Interviewer: The target is an OsmC family protein from Lapidilactobacillus, possibly a single domain of it, and the binder is a 77-residue minibinder.
Target sequence: METLTFNQTANGLQNTQTETWTFKRGVGYAPVQALVSATAVCESYVYQEILTNSKINYTFEKTVVSYEREETGHVNPIKSMSVTFYLKGVPAEKQGLATRALRLVQANCPVSQSLNPNIQISETIIFDD
Starting binder sequence: SRLIATMTPLPGGRHRLILEAEDTPENRRWVRETARIFADSVRRDAGIGDDQAALRALVTANFVDSDGNVYPVRLDQ

Computed backbone of the complex, before any changes:
Amino acid sequence: METLTFNQTANGLQNTQTETWTFKRGVGYAPVQALVSATAVCESYVYQEILTNSKINYTFEKTVVSYEREETGHVNPIKSMSVTFYLKGVPAEKQGLATRALRLVQANCPVSQSLNPNIQISETIIFDD
Amino acid sequence: SRLIATMTPLPGGRHRLILEAEDTPENRRWVRETARIFADSVRRDAGIGDDQAALRALVTANFVDSDGNVYPVRLDQ
Repeated sequence: METLTFNQTANGLQNTQTETWTFKRGVGYAPVQALVSATAVCESYVYQEILTNSKINYTFEKTVVSYEREETGHVNPIKSMSVTFYLKGVPAEKQGLATRALRLVQANCPVSQSLNPNIQISETIIFDD
Repeated sequence: SRLIATMTPLPGGRHRLILEAEDTPENRRWVRETARIFADSVRRDAGIGDDQAALRALVTANFVDSDGNVYPVRLDQ
């Protein structure tokens, strides 16, 4: 299992491990990491848009994505991704609605919709108050 | 303690919702209310009203406490 973390900054979600667009393992993004990163960040922005449109107050802290690859064969394509959103400041009475909104994320994310449907993707919220 | 909600799509347009929290009366209320809101939305979108069997076919919700015990969430009155 590999894990990537993206902190919310004034300039958007920023990878904690690299600031470069070089596609080379150990320097910037390995190609699989770039695909996983695009998915996690796209879902993060989609989720934030849904919350904003639903008038749910939140402070977005970070996104953490973990992924697994198929271990059989030689190619080892992505098997699954787990995308976790860390939120602060969601009023208690709105947290159920914020949770319900998770079911809309994948359908409204063009990156997730472009992936092989065999890839299992789940979304998690942590109310990190 | 943290409040955690995980949403996983299932075949047939269904979803699995797993709620995790420390087992306290306040957090149990949060779990029940969160699961109810989700189930009400699914029921409305699918047009199944009071059909509990159809609801159970479209919605799965469980409470998982800090010890890892799994409790099904009651979605009806």
What do the effects we'll discuss rest on?

Designer: Every structure and every effect here is computed by a model that predicts how the two chains fit together; nothing is measured.

Interviewer: The first variant is I37->E, with the starting design as the baseline. What does I37 do there?

Designer: I37 sits on the binder's first helix and packs against the target's G96, L97 and R100. The change to glutamate is predicted to be advantageous, so E37 joins the baseline. E37 still lies against G96, and its side chain gains a hydrogen bond to the backbone of L97 and a salt bridge with R100. The likely reason is charge: an acid suits a spot beside an arginine.

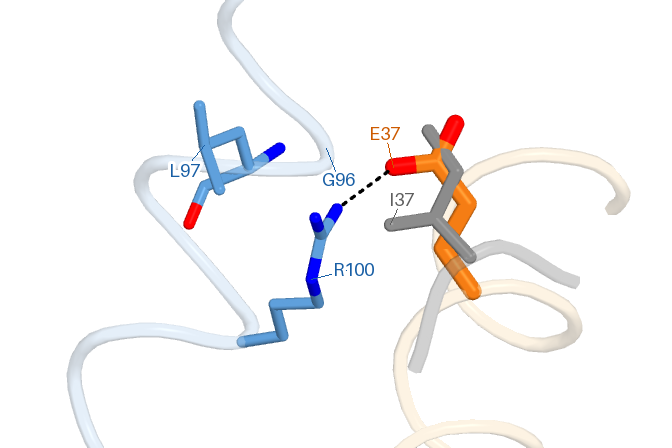
The I37->E change, with the old side chain in gray, the new one in orange and the target's G96, L97 and R100 in blue. The close-ups each come from a single predicted structure, whose polar contacts are dashed; a bond that most other predictions lack is treated as absent in the text.

Interviewer: Next is A5->N, on the first strand. What does the alanine touch?

Designer: A5 packs against the target's T99, and its backbone pairs with that of I125. With asparagine, predicted affinity falls sharply, and the baseline keeps A5. The contacts don't explain this: N5 keeps both interactions and even adds a hydrogen bond to T99. Perhaps a larger, polar side chain is a poor fit where a small, nonpolar one sat, but that is only an inference.

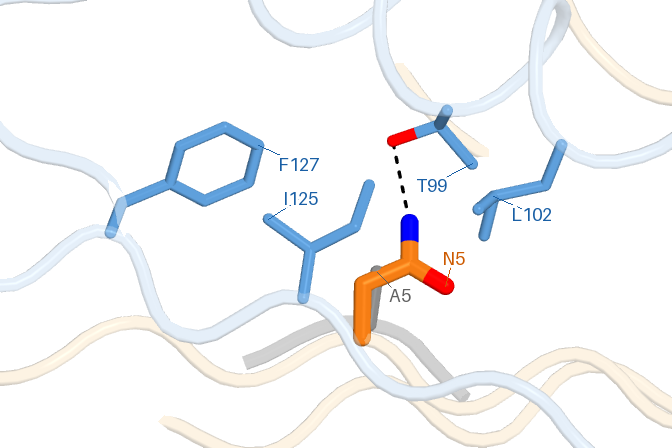
The A5->N change, shown with the target's T99, L102, I125 and F127.

Interviewer: Then two changes together, S1->A + L3->I. What are those residues doing beforehand?

Designer: S1, in the loop at the start of the chain, has no lasting contact with the target. L3, on the first strand, packs on the target's F127 and pairs with it backbone to backbone. The double variant is predicted to bind worse, so neither change is kept. I3 holds on to both of L3's interactions. The visible loss is at the binder's W30, which gives up its hydrogen bond to Q95 and its packing on F127, and now only rests against Q95. Isoleucine's different shape may disturb that neighborhood, though the pair can't be separated here.

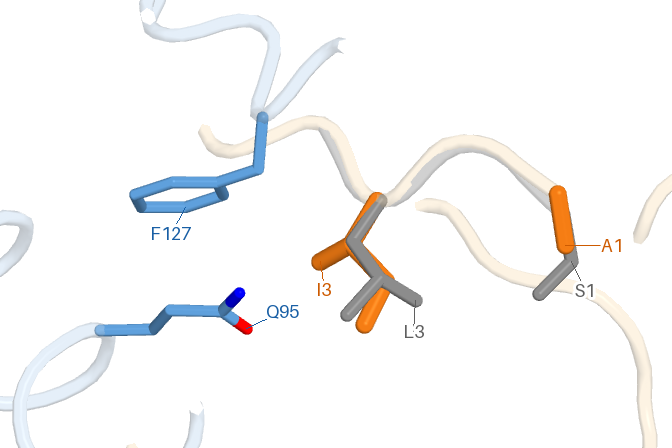
The S1->A + L3->I changes, shown with the target's Q95 and F127.

Interviewer: R44->F is on the helix. What is R44 near?

Designer: It is near the target's R100, so two positive charges sit close together. Replacing R44 is predicted to be tolerated, with no real change either way, and the baseline stays as it was. F44 makes no lasting contact with the target. Removing the like charge brings no visible benefit, which suggests that the repulsion costs little at this position.

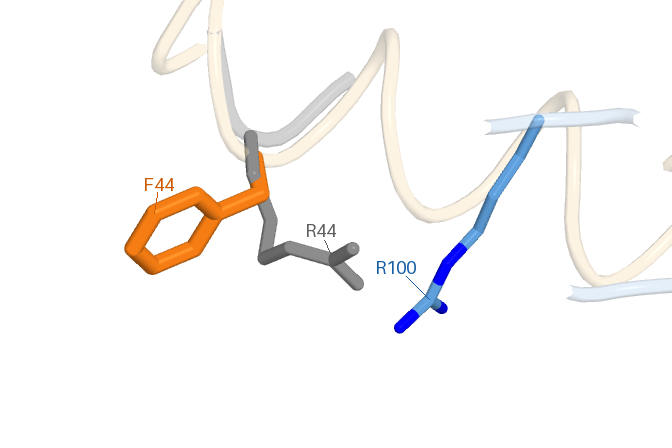
The R44->F change, shown with the target's R100.

Interviewer: F38->Y adds a single hydroxyl to a ring. Where is that ring?

Designer: F38 is on the helix, packed against the target's R100 and R103. For so small an edit the effect is large: the variant is predicted to bind far worse, and F38 stays. Y38 still packs on both arginines, but the binder's H15 loses its hydrogen bond to R103. The added polar group may be unwelcome in a place that suits a plain aromatic ring, although the contacts explain only part of the drop.

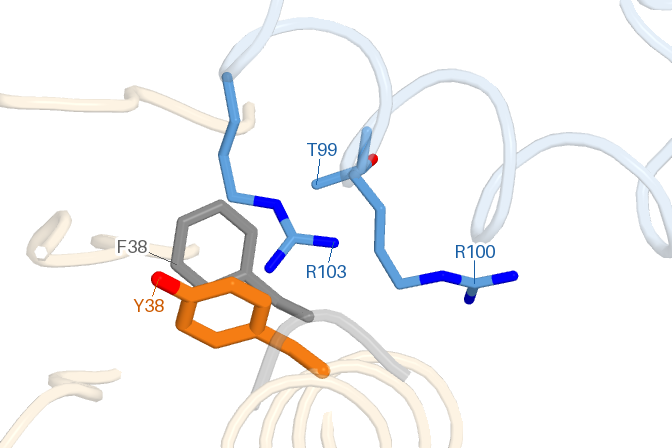
The F38->Y change, shown with the target's T99, R100 and R103.

Interviewer: R2->H + D45->H puts a histidine at two places. What do the originals hold?

Designer: Each holds a salt bridge. R2, in the opening loop, pairs with the target's D128 and also packs on I126; D45, on the helix, pairs with R103. Together the changes are predicted to be severely damaging, and both are dropped. H2 keeps I126 and makes a hydrogen bond to D128, but H45 has no lasting contact, and the backbone of S41 loses its hydrogen bond to R103. Histidine can't supply the negative charge that D45 offers an arginine, which probably matters, but the share of each change is unknown.

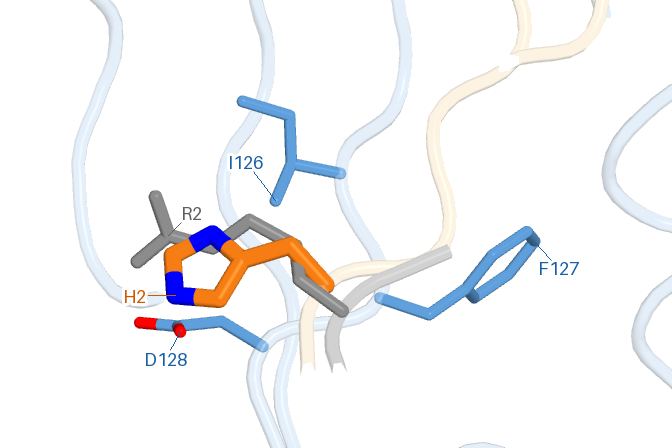
The R2->H change from this double variant, shown with the target's I126, F127 and D128.

Interviewer: T34->L + S41->D comes next, both on the helix. What are the starting contacts?

Designer: T34 packs on the target's T99. S41 packs on R100 and makes two hydrogen bonds to R103, one from its backbone and one from its side chain. Predicted affinity falls a long way, and the baseline is unchanged. L34 reaches G96 as well as T99, and D41 forms a salt bridge with R100. But both of the bonds from position 41 to R103 are gone, as are H15's hydrogen bond and V42's packing there. The new charge pair probably doesn't make up for a looser hold on R103, though the two changes can't be told apart.

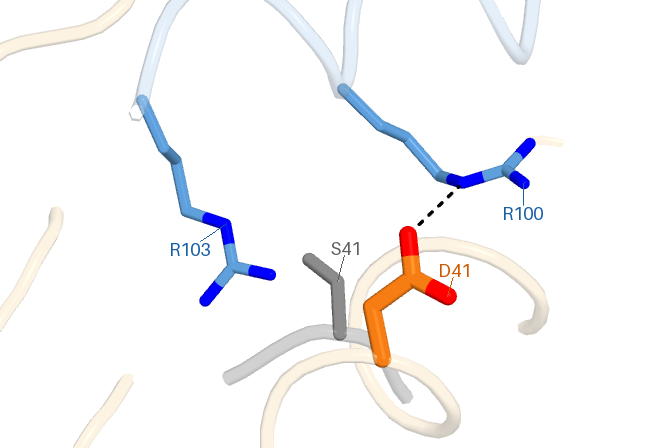
The S41->D change from this double variant, shown with the target's R100 and R103.

Interviewer: What about T6->Y + D45->E?

Designer: T6, on the first strand, packs on the target's T124 and forms a hydrogen bond with it, while D45 has its salt bridge with R103. This variant is predicted to bind far worse, so T6 and D45 remain. E45 keeps the salt bridge. Y6 packs on S122 and T124 but loses the hydrogen bond, and F38 no longer packs on R100. That points toward the bulky ring at position 6 as the likelier problem, without proving it.

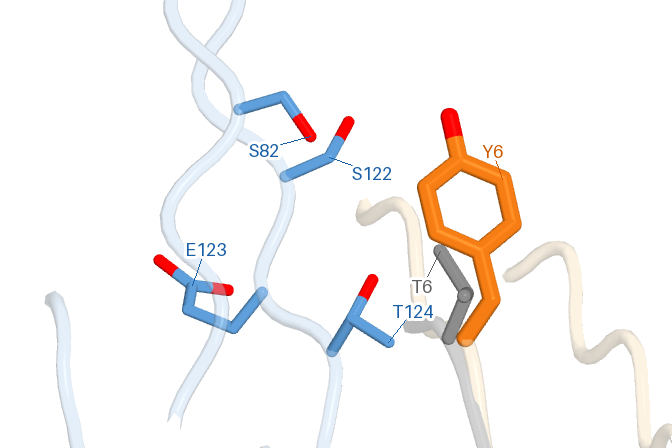
The T6->Y change from this double variant, shown with the target's S82, S122, E123 and T124.

Interviewer: L3->F returns to a position we've seen, this time alone. Does the ring change anything?

Designer: The starting point is the same: L3 packs on the target's F127 and pairs with its backbone. Phenylalanine is predicted to be neutral here, and the baseline keeps leucine. F3 preserves both interactions. One large nonpolar side chain seems to serve about as well as the other against F127.

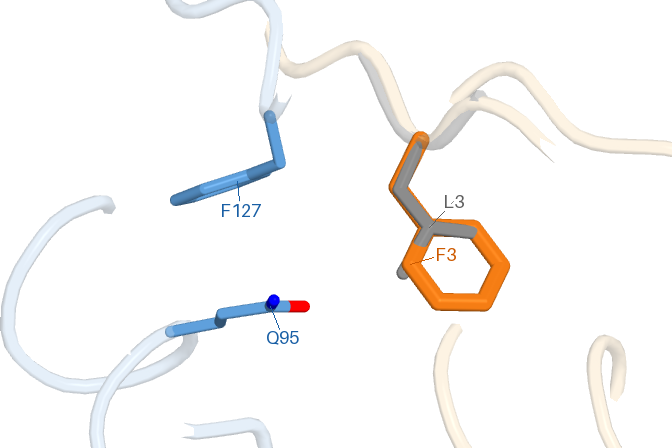
The L3->F change, shown with the target's Q95 and F127.

Interviewer: S41->A strips the hydroxyl from that serine. What follows?

Designer: S41 starts with its packing on the target's R100 and its two hydrogen bonds to R103. Without the hydroxyl, the variant is predicted to bind worse, and S41 stays. A41 packs on both arginines but makes neither hydrogen bond, and H15 and V42 lose their contacts with R103. Alanine's side chain can't form a hydrogen bond, so a weaker grip on R103 is the likely reason.

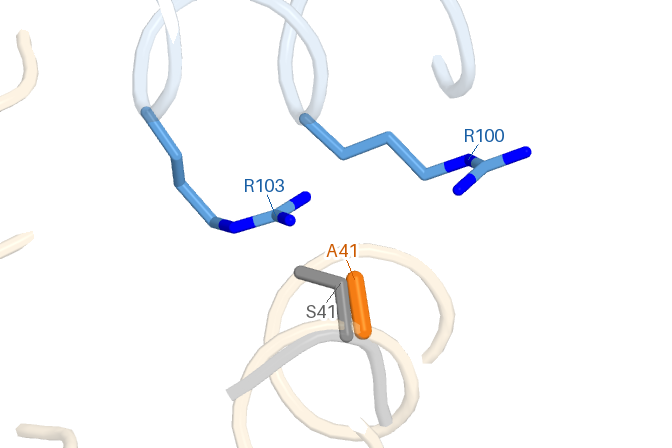
The S41->A change, shown with the target's R100 and R103.

Interviewer: Now M7->T + P9->H, both on the first strand.

Designer: M7 packs on the target's L102 and pairs through its backbone with E123; P9 packs on Q106. The pair is predicted to be damaging, to a moderate degree, and isn't adopted. T7 keeps both of M7's interactions, and H9 touches R103 as well as Q106. H15, however, loses its hydrogen bond to R103. Threonine also offers less nonpolar surface to L102 than methionine does, which may contribute, but neither change is tested alone here.

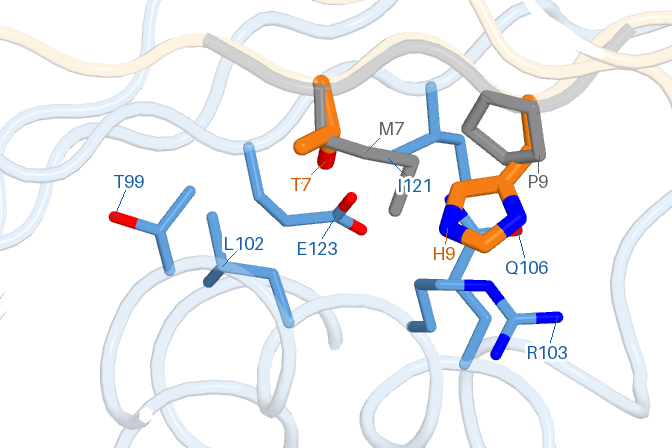
The M7->T + P9->H changes, shown with the target's T99, L102, R103, Q106, I121 and E123.

Interviewer: M7->G + L17->Y changes position 7 again, along with a residue on the second strand. What does L17 contribute?

Designer: Very little: it only grazes the target's T99. M7 has the contacts just described, with L102 and E123. The variant is predicted to bind far worse, and the baseline stands. The model doesn't settle on a reliable bound arrangement, so there are no new contacts to read. Glycine has no side chain to cover L102 and makes a strand more flexible, which could be part of it, but the tyrosine may share the blame.

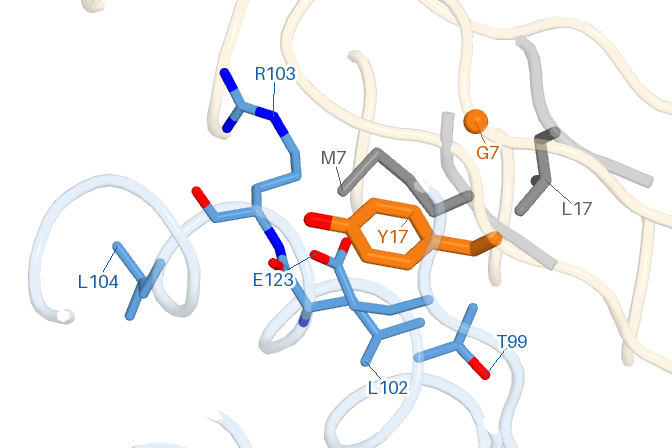
The M7->G + L17->Y changes, laid onto the earlier design's pose, with the target's T99, L102, R103, L104 and E123.

Interviewer: H15->Y + E37->I puts the original isoleucine back at 37 and alters position 15. What is at stake?

Designer: H15, on the second strand, packs on the target's R103 and forms a hydrogen bond with it. E37 has its salt bridge with R100, its bond to the backbone of L97 and its contact with G96. Predicted affinity rises, and both changes enter the baseline. Y15 keeps both interactions with R103, I37 packs on G96, L97 and R100 again, and M7 now reaches R103. F38 shifts from R100 toward T99. A larger aromatic ring may cover the arginine better than histidine. Y15 beside E37 is untested, so the glutamate isn't shown to be harmful.

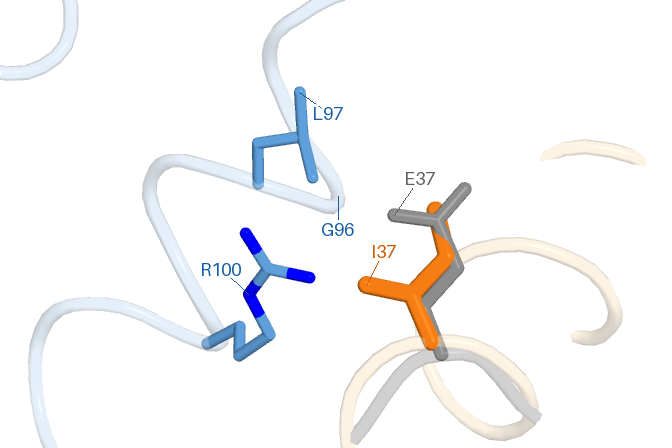
The E37->I change from this double variant, shown with the target's G96, L97 and R100.

Interviewer: From that new baseline, P9->A. Does the proline matter?

Designer: It has only slight contact with the target's Q106, I121 and E123. The swap is predicted to make no real difference, and P9 stays. A9 still grazes Q106 and I121. With so little contact to begin with, a smaller side chain has little to lose.

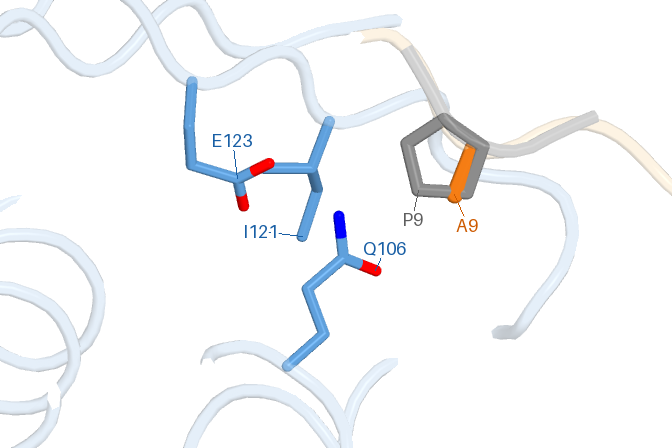
The P9->A change, shown with the target's Q106, I121 and E123.

Interviewer: A5->D goes back to the alanine beside T99. How does an acid do?

Designer: A5 is still packed on the target's T99 and paired with the backbone of I125. Aspartate is predicted to be highly damaging, and A5 stays. No trustworthy bound arrangement emerges, so its contacts can't be described. As with asparagine, a bigger and more polar side chain seems ill suited here, and this one also carries a charge.

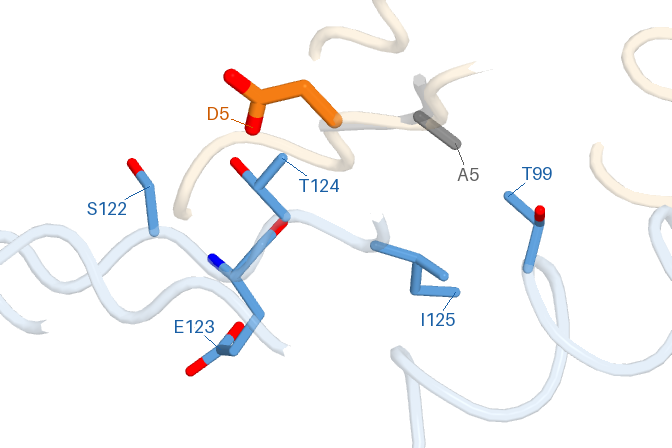
The A5->D change, laid onto the earlier design's pose, with the target's T99, S122, E123, T124 and I125.

Interviewer: And T6->H + Y15->E?

Designer: T6 has its packing and hydrogen bond with the target's T124, and Y15 has both of its interactions with R103. The double variant is predicted to bind far worse, leaving the baseline as it was. Again the model finds no dependable pose. Glutamate could in principle pair with an arginine, but it lacks the tyrosine's ring; how much either change costs is unclear.

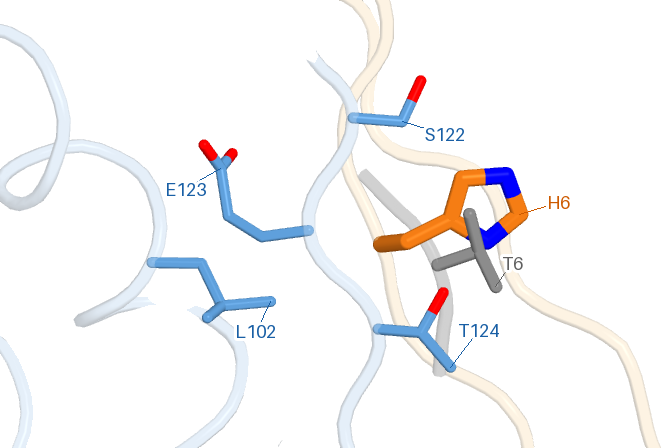
The T6->H change from this double variant, laid onto the earlier design's pose, with the target's L102, S122, E123 and T124.

Interviewer: So which design comes out best?

Designer: The variant with Y15 and I37, which is predicted to bind far better than the starting design.
Final binder sequence: SRLIATMTPLPGGRYRLILEAEDTPENRRWVRETARIFADSVRRDAGIGDDQAALRALVTANFVDSDGNVYPVRLDQ
Because I37 is the original residue, the two differ only by H15->Y. With isoleucine at 37, that gain therefore belongs to the tyrosine.

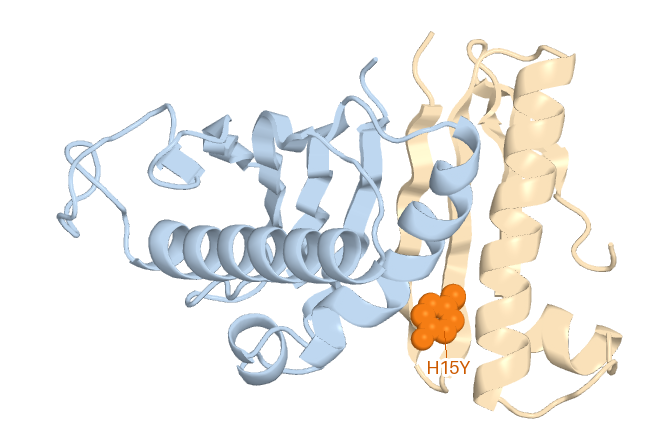
The whole final complex, with the target in pale blue, the binder in pale orange and the side chain that differs from the start, Y15, as orange spheres.

Interviewer: What does this target want from a binder?

Designer: The predictions favor a first strand that pairs with the target's edge from E123 to F127, and a helix and second strand that close around T99, R100 and R103.

On the strand, position 5 wants a small, nonpolar residue; asparagine and aspartate both fare badly. Position 3 accepts leucine or phenylalanine against F127. T6 and M7 are best kept, though their replacements were only tried in pairs. P9 has room to vary, at least to alanine.

Around R103, the predictions favor tyrosine at 15, a plain phenylalanine at 38 and serine at 41. An acid at 45 fits the same arginine, and R2 fits D128, though the evidence for both comes from paired changes. Position 37 takes glutamate or isoleucine, depending on its surroundings, and 44 is permissive.

The things to avoid are polar bulk at position 5, an added hydroxyl at 38, and anything that loosens the hold on R103.